# Side-chain changes in a minibinder against an XRE family regulator

The target was an XRE family transcriptional regulator from Eubacteriales.

Target sequence: MLNEKIRQLRRERGMTQKELARRLGVSPSAVGMYEQGRRAPDSALLPRLASVLECTTDELLGTGYSGDVGDVIDSFARTLERQPGLMFNGAPISRSDREKLANAIRVAAALSSPEKHAAGR

Starting binder sequence: SEVAEKKRKEMKALKEQIKRTKDPKEKIKLISKYINTLEVILKSGAVPLEEILENFVKALKFIKEIAKNQ

Folding the sequences together gives this model.
């Protein structure tokens, strides 16, 4: 999960949340929200976050992608969540359905990584 | 609809460019442009969501192939 990866890498680099926030140009409370999974970092912030944590965006997202593609996938998922009036197979889809679909997109993007997730031992 | 058809042609051209491009960094930039174009189409409401998602899956397949080769 992105939130757990951020916390893990920050701790591995010996940074406090305040220090990470300073390097990102955001508040310490924003970093706290990212690590709790209460808010996703904006796609524009992801490359800087990866740079500060000394990893690639692919590594951060667990997708195997580098650079801007992770950002545009996140933007696409958020647009889908926020787009009212969407139809699927001729039927309207609810906000809850849009949220589920956006999350499925994020998972599918993560699973397209060359590194298979070692979910089980 | 006219806008949607123009965007579909742009998508087809981007897919062909992605296939031709050997440099992984340039390929990733083209895939990013492809997904950004899908987002624009999504916002317009001019194309059915199932078509947009089908094309998004194609973008993920391109990304997977790059990662597999690197």
């Amino acid at each position: 999960m992105l939130n757990e990866k951020i916390r893990q890498l920050r701790r591995e680099r010996g940074m406090t949340q305040k220090e990470l926030a300073r390097r990102l140009g955001v508040s310490p409370s924003a970093v706290g929200m990212y690590e709790q999974g209460r808010r996703a970092p904006d796609s524009a912030l992801l490359p800087r976050l990866a740079s500060v944590l000394e990893c690639t965006t692919d590594e951060l997202l667990g997708t195997g992608y580098s650079g801007d593609v992770g950002d545009v996938i996140d933007s696409f998922a958020r647009t889908l969540e926020r787009q009212p009036g969407l139809m699927f197979n001729g039927a309207p889809i609810s906000r809850s359905d849009r949220e589920k679909l956006a999350n499925a997109i994020r998972v599918a993007a993560a699973l397209s990584s060359p590194e298979k997730h070692a979910a089980g031992r | 609809s006219e806008v949607a058809e123009k965007k579909r042609k742009e998508m087809k051209a981007l897919k062909e460019q992605i296939k031709r491009t050997k440099d992984p960094k340039e390929k990733i930039k083209l895939i990013s442009k492809y997904i950004n174009t899908l987002e624009v189409i999504l916002k317009s409401g001019a194309v059915p969501l199932e078509e947009i998602l089908e094309n998004f899956v194609k973008a993920l397949k391109f990304i997977k192939e790059i990662a597999k080769n690197q």

All structures and effects on binding described here are computational predictions, not measurements.

## S32->G/L49->F/F56->P

When S32->G/L49->F/F56->P was modeled on the starting design, the complex was severely destabilized, and the binder had no reliable pose. On binder helix 3, L49 had rested against target L80, L86 and F88, and F56 against target I73, F76 and I105. S32, on helix 2, had only grazed target V69 and V72. Proline is an obvious suspect, since it disrupts a helix and here also removed a large nonpolar side chain, but the other changes may have contributed.

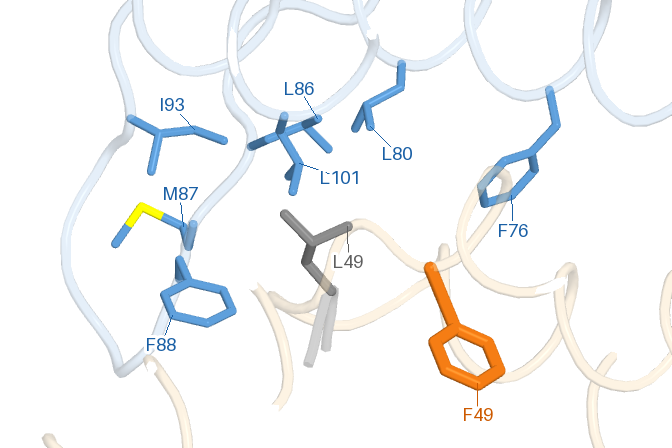
L49->F near target L80, L86 and F88, with the variant overlaid on the earlier pose (old side chain gray, new one orange, target residues blue). Dashes in these pictures mark polar contacts in a single prediction; the text follows the consensus of the predictions, so the two can differ.

## I28->L

No effect on affinity was expected from I28->L. The isoleucine, on binder helix 2, had hardly reached target V69, whereas the leucine packed against it. Meanwhile binder I35 lost touch with target F76. Exchanging similar aliphatic residues at the margin of the site seemed to matter little, and the starting design was retained.

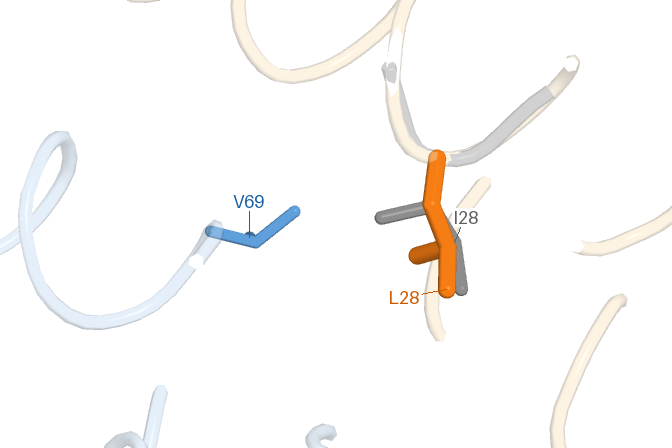
I28->L beside target V69, with the old binder superposed on the new pose.

## L60->F

L60->F weakened predicted affinity for the target. Both side chains lay against target A108 and A109, so the ring found no new partner. Elsewhere, binder L53 picked up target F88 and binder I35 lost target F76. Alanines let a neighboring helix come close, and a rigid ring may have suited that spacing less well than leucine, though the contacts alone did not settle it. L60 stayed.

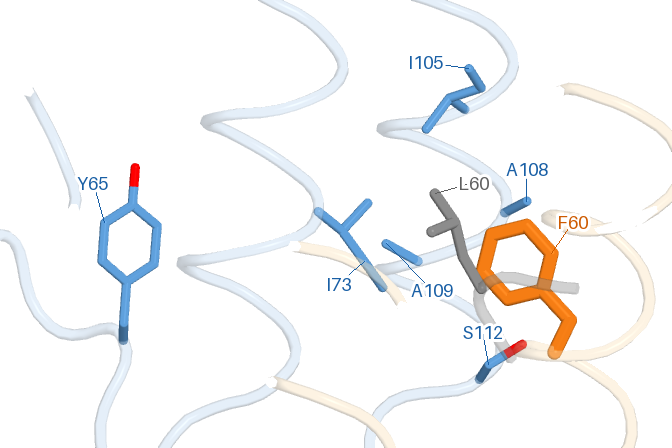
L60->F among target I73, I105, A108, A109 and S112.

## E50->I

The E50->I variant's computed affinity decreased. E50, on binder helix 3, had packed against target F88 and made a hydrogen bond to the backbone of N89 in the same loop. Isoleucine preserved the packing but had no polar atom for the bond. Leaving that backbone group without its partner was the likely cost, and the change was dropped.

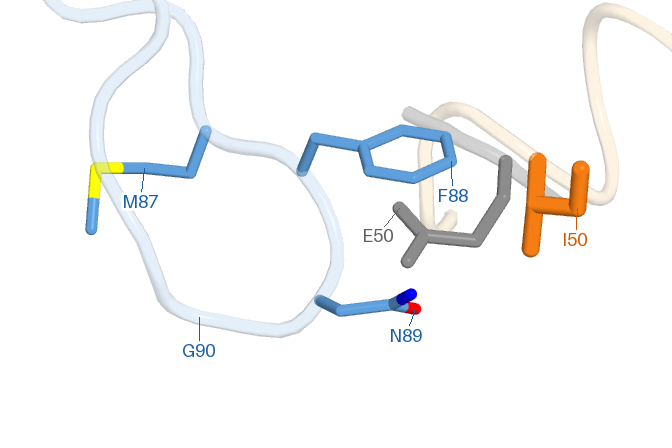
E50->I next to target M87, F88, N89 and G90.

## I63->Y

When I63->Y was modeled, the complex was stabilized. I63, toward the end of binder helix 3, had touched only target V69. Tyrosine held that contact and extended to S112, S113 and P114, where a target helix gives way to a loop. Binder L53 also gained target F76, while I35 lost it. The longer side chain probably helped by spanning separate parts of the target, and aromatic rings pack well against proline. This variant became the best design so far.

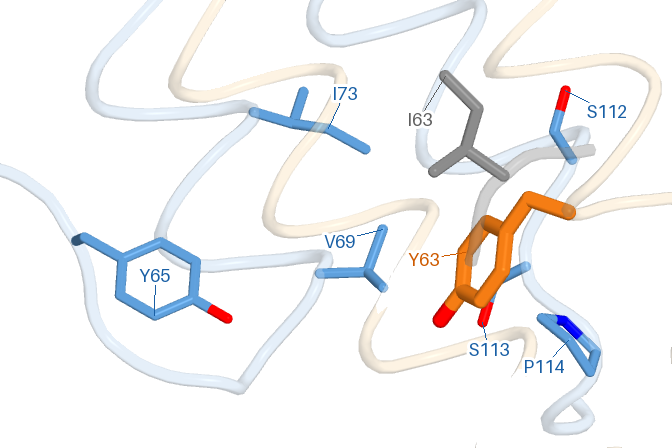
I63->Y with target V69, S112, S113 and P114.

## L60->Y

The predicted effect of L60->Y on affinity was detrimental. Leucine had covered target A108 and A109, but tyrosine reached only A108. Binder Y63 came away from target S113 and P114, and binder L42 lost a backbone hydrogen bond involving target Q83. As with phenylalanine, the ring seemed a poor fit against the alanines, and here it apparently disturbed the neighboring turn of the binder helix too. Leucine was kept.

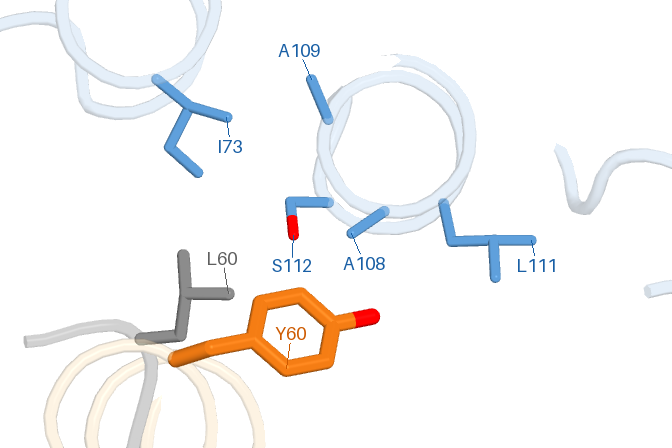
L60->Y facing target I73, A108, A109, L111 and S112.

## I35->W

I35->W greatly weakened the modeled affinity. I35, on binder helix 2, had sat against target V72 and I73. Tryptophan touched both and added V69, but binder helix 3 gave up contacts along its length: L53 with target F76, L60 with A109, and Y63 with P114. I would infer that the indole was too bulky and wedged the surfaces apart, so the local gain came at a wider cost. The change was discarded.

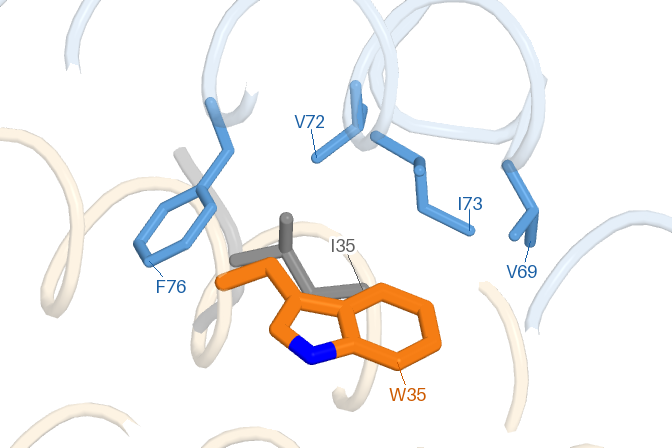
I35->W against target V69, V72, I73 and F76.

## L38->N/L42->E/Y63->N

Predicted affinity fell steeply for the L38->N/L42->E/Y63->N variant, which could not be placed on the target with any certainty. Binder L38 had contacted target F76, L42 had nestled among F76, T79, L80 and L86, and Y63 had stretched from V69 to P114. All three became polar or charged. Such groups are costly to bury against nonpolar surfaces, which plausibly explained the loss, although no single change could be blamed. None was carried forward.

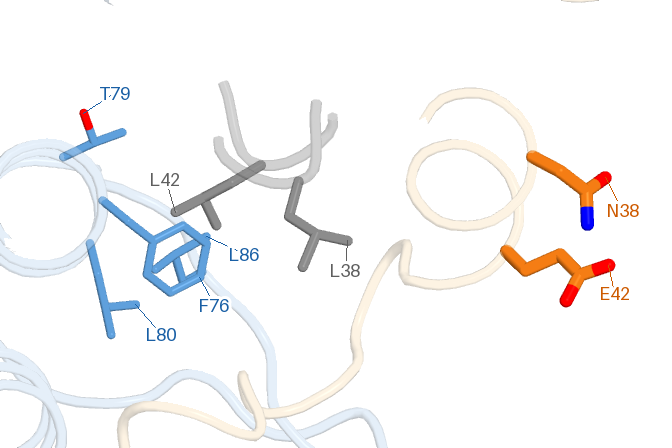
L42->E and L38->N near target F76, T79, L80 and L86, with the variant placed on the earlier pose.

## K6->N/I35->V/L42->Y

Modeling K6->N/I35->V/L42->Y strongly destabilized the complex and left no dependable binding mode. K6, on binder helix 1, had made no consistent target contact, so suspicion fell on the helix 2 changes. Valine offered less surface to target V72 and I73, while tyrosine brought a ring and a hydroxyl to the spot leucine had filled beside target F76, L80 and L86. Either could have spoiled the fit, and the set was rejected.

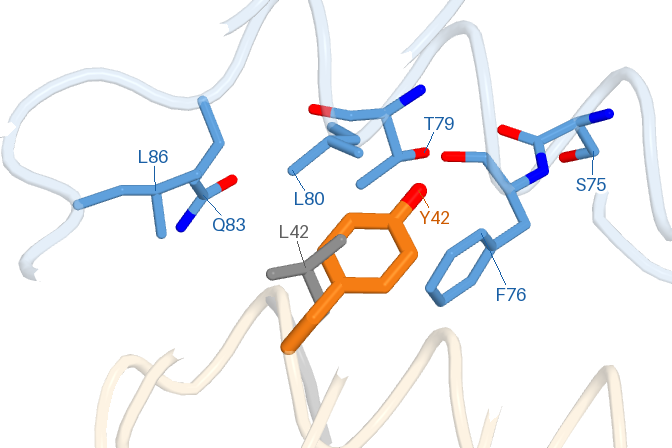
L42->Y among target F76, T79, L80, Q83 and L86, with the variant overlaid on the earlier pose.

## S32->E/K43->R/Y63->Q

The expected effect of S32->E/K43->R/Y63->Q on affinity was unfavorable. In the best design so far, binder S32 lay against target Y65 and hydrogen bonded to the backbone of G67. Glutamate traded these for contacts with target V69 and V72, poor neighbors for a charge. R43 added a hydrogen bond to target T79, which lysine had merely touched. Q63 retained target V69 and S112 but not S113 or P114. Binder L53 also lost target F76, and binder K64 lost S112. The losses apparently outweighed the new bond, and the variant was set aside.

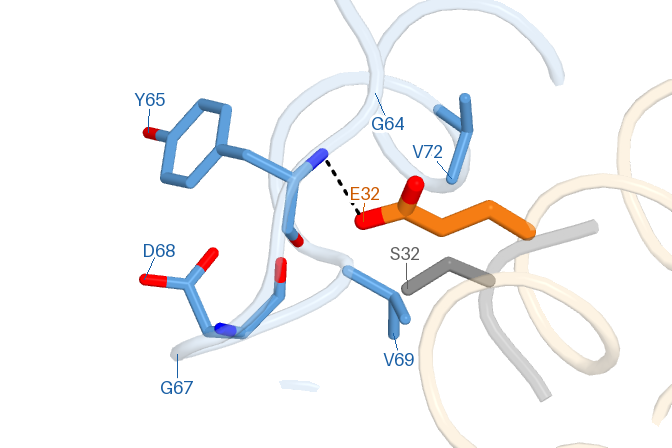
S32->E near target Y65, G67, V69 and V72.

## S32->A/F56->L/K58->V

S32->A/F56->L/K58->V improved predicted affinity for the target. A32 gave up the serine's hydrogen bond to target G67 but packed against Y65, G67, V69 and V72. L56 kept target F76 and I105 while losing I73, and binder position 58 had no lasting target contact as lysine or valine. A small, helix-favoring alanine may have seated well in this largely nonpolar corner, and leucine may have eased the packing at 56, but their contributions were not separated. All three changes were carried into the new best design so far.

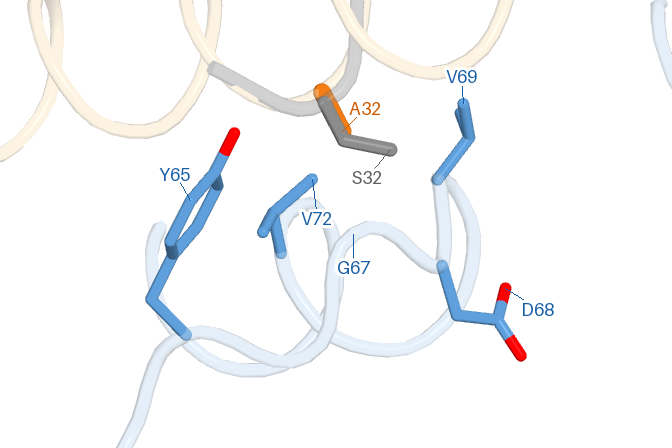
S32->A with target Y65, G67, D68, V69 and V72.

## K9->R/K19->E/N36->R

The K9->R/K19->E/N36->R variant's computed affinity was essentially maintained. Positions 9 and 19, on binder helix 1, made no regular target contact before or after. On helix 2, R36 preserved the asparagine's packing against target Y65 and added a salt bridge to target E59. Ion pairs at the rim of an interface often yield little because water competes for both partners, which may have been true here. The changes were not adopted.

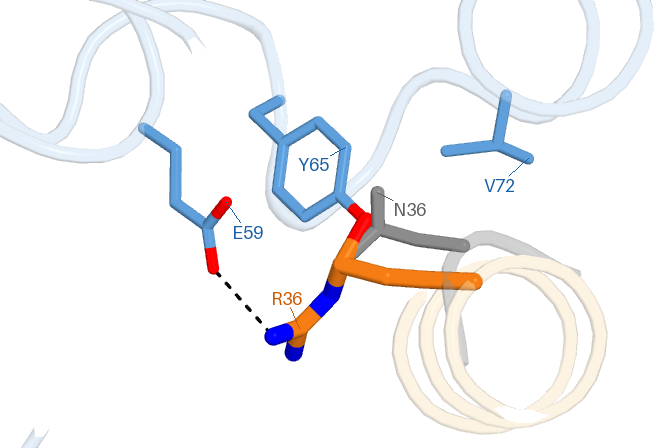
N36->R with target E59, Y65 and V72.

## L56->W

With L56->W modeled, the complex was less stable. Tryptophan kept the leucine's contacts with target F76 and I105 and regained I73, which the original phenylalanine had also reached. The contacts therefore did not explain the decline. Possibly the indole overfilled a space that could accommodate leucine or phenylalanine. L56 remained.

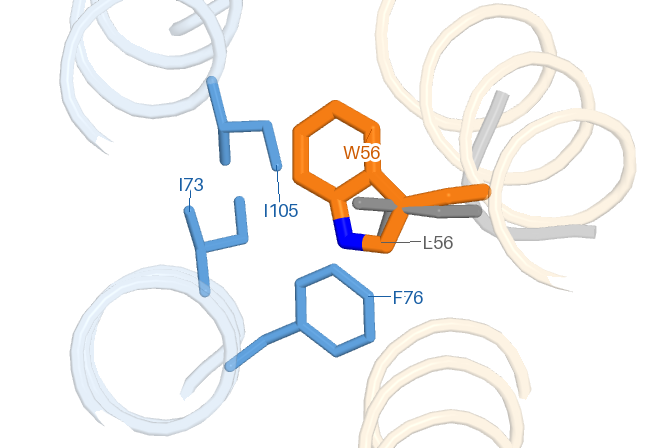
L56->W against target I73, F76 and I105.

## E50->D

E50->D was predicted to have no real effect on affinity. Like glutamate, aspartate packed against target F88 and N89 and hydrogen bonded to the N89 backbone. Binder L49 gained a main-chain hydrogen bond with target M87, and binder A32 lost target V72. Set beside the isoleucine result, this suggested that the hydrogen-bonding group mattered more than the length of the side chain. E50 was left in place.

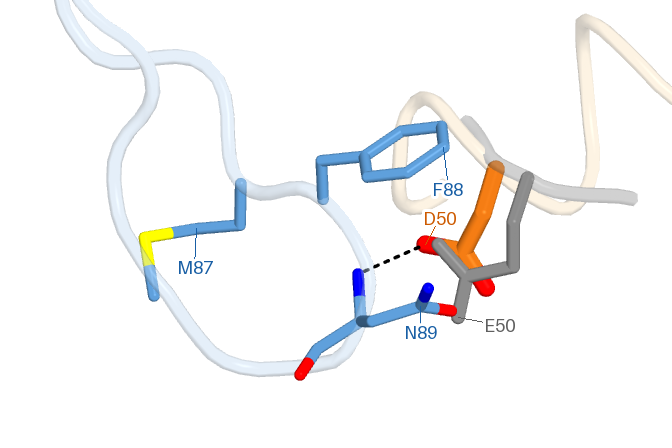
E50->D beside target M87, F88 and N89.

## K33->R/I35->L/L42->Q

K33->R/I35->L/L42->Q sharply weakened predicted affinity, and no trustworthy pose emerged. Binder K33 had shared a backbone hydrogen bond with target Y65, and I35 had packed against target V72 and I73. Both of those changes were chemically conservative. Glutamine at 42, however, put an amide where leucine had met target F76, L80 and L86. That seemed the likeliest cause, though a change of shape at 35 could also have hurt. The variant was dropped.

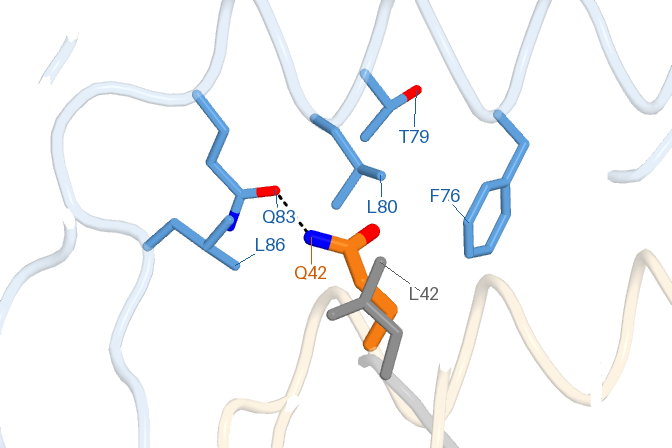
L42->Q among target F76, T79, L80, Q83 and L86.

## I31->F/A32->W/L42->E

Modeled affinity decreased drastically for I31->F/A32->W/L42->E, with the binder's position left unresolved. Binder I31 had touched target V69, and A32 had fitted close to Y65, G67, V69 and V72. Adjacent aromatic residues may have crowded that corner, while glutamate brought a charge to the nonpolar patch around target F76 and L80. Every variant that replaced L42 lost its pose, but each also carried other changes. None of these was kept.

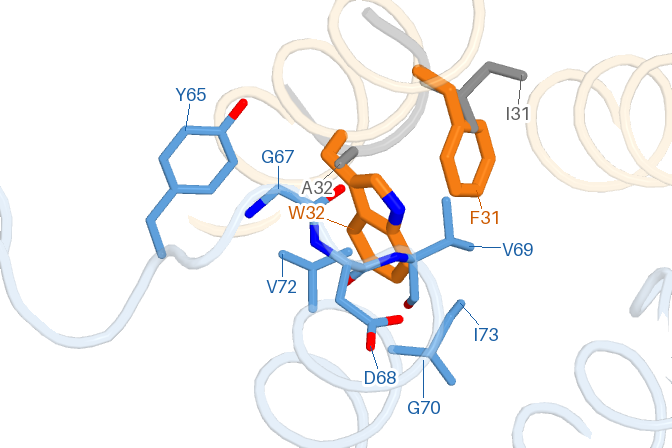
A32->W and I31->F near target Y65, G67, V69, V72 and I73, with the variant set on the earlier pose.

## L38->V/E39->R/I52->K

When L38->V/E39->R/I52->K was modeled, the complex was heavily destabilized and had no convincing arrangement. All three binder residues had packed against target F76, and E39 had also hydrogen bonded to target S75 and T79. Valine shortened one nonpolar contact, lysine put a charge in place of another, and arginine replaced a hydrogen-bond acceptor with a longer donor. Disrupting the surroundings of F76 was the probable problem, and the original residues were retained.

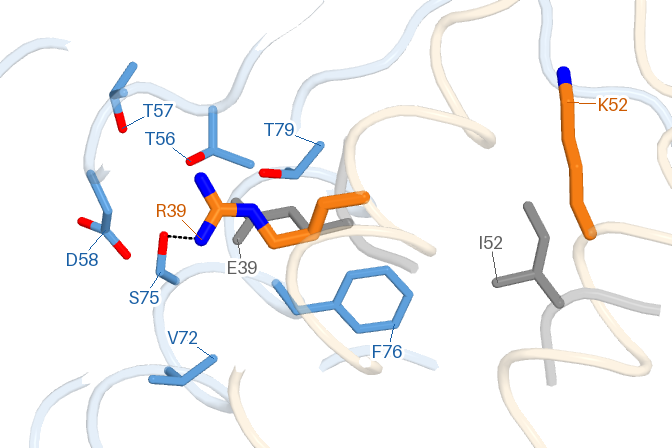
E39->R and I52->K with target residues including D58, V72, S75, F76 and T79.

## K64->R

K64->R had no appreciable effect on expected affinity. Near the end of binder helix 3, lysine and arginine each lay against target S112, and the guanidinium found no new partner. Either long, basic side chain appeared adequate, and lysine stayed.

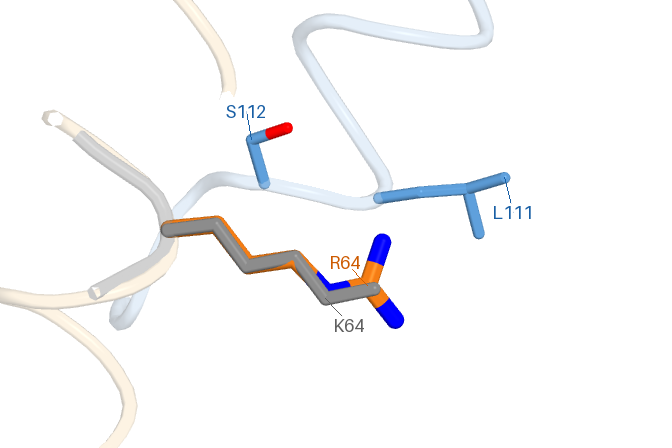
K64->R beside target L111 and S112, with the old binder superposed on the new pose.

## The final design

The best design overall carried S32->A/F56->L/K58->V/I63->Y. Its predicted binding was far better than that of the starting design, and its interface was modeled with confidence.

Final binder sequence: SEVAEKKRKEMKALKEQIKRTKDPKEKIKLIAKYINTLEVILKSGAVPLEEILENLVVALKFYKEIAKNQ

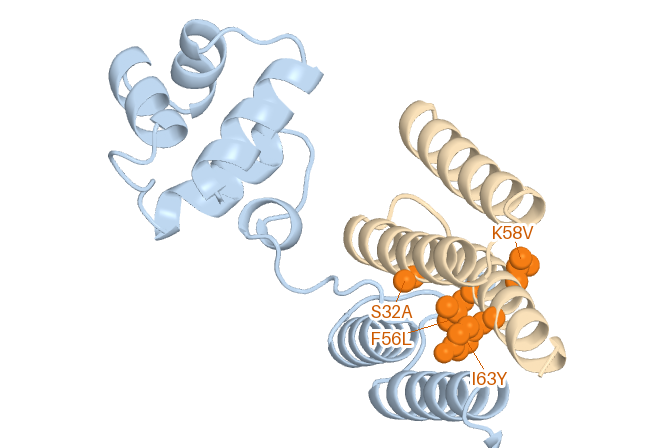
The whole final complex, with the target pale blue, the binder pale orange and side chains that differ from the start as orange spheres.

## What this target wants from a binder

The predictions favored nonpolar packing from binder helices 2 and 3, centered on target F76. Binder L38, L42, I52, L53 and L56 surrounded that ring, with E39 alongside hydrogen bonding to target S75 and T79. L42 and L49 extended the packing to target L80, and I35 covered V72 and I73. Medium-sized aliphatic residues suited this core, and leucine was preferred at 60 against target A108 and A109.

At the edges, the models favored tyrosine at binder position 63, reaching from target V69 to P114, and glutamate or aspartate at 50 for the backbone of target N89. Alanine at 32 fitted beside target Y65 and G67, although it helped only as part of a combination. Added contacts at 28 and 36, and arginine at 64, brought no predicted gain.

The predictions argued against tryptophan at binder positions 35 and 56, aromatic rings at 60, and loss of the hydrogen bond at 50. Less directly, since the evidence came from combined changes, they argued against replacing L42, putting polar or charged residues in the core around target F76, adding bulk at 31 and 32, or placing proline within helix 3.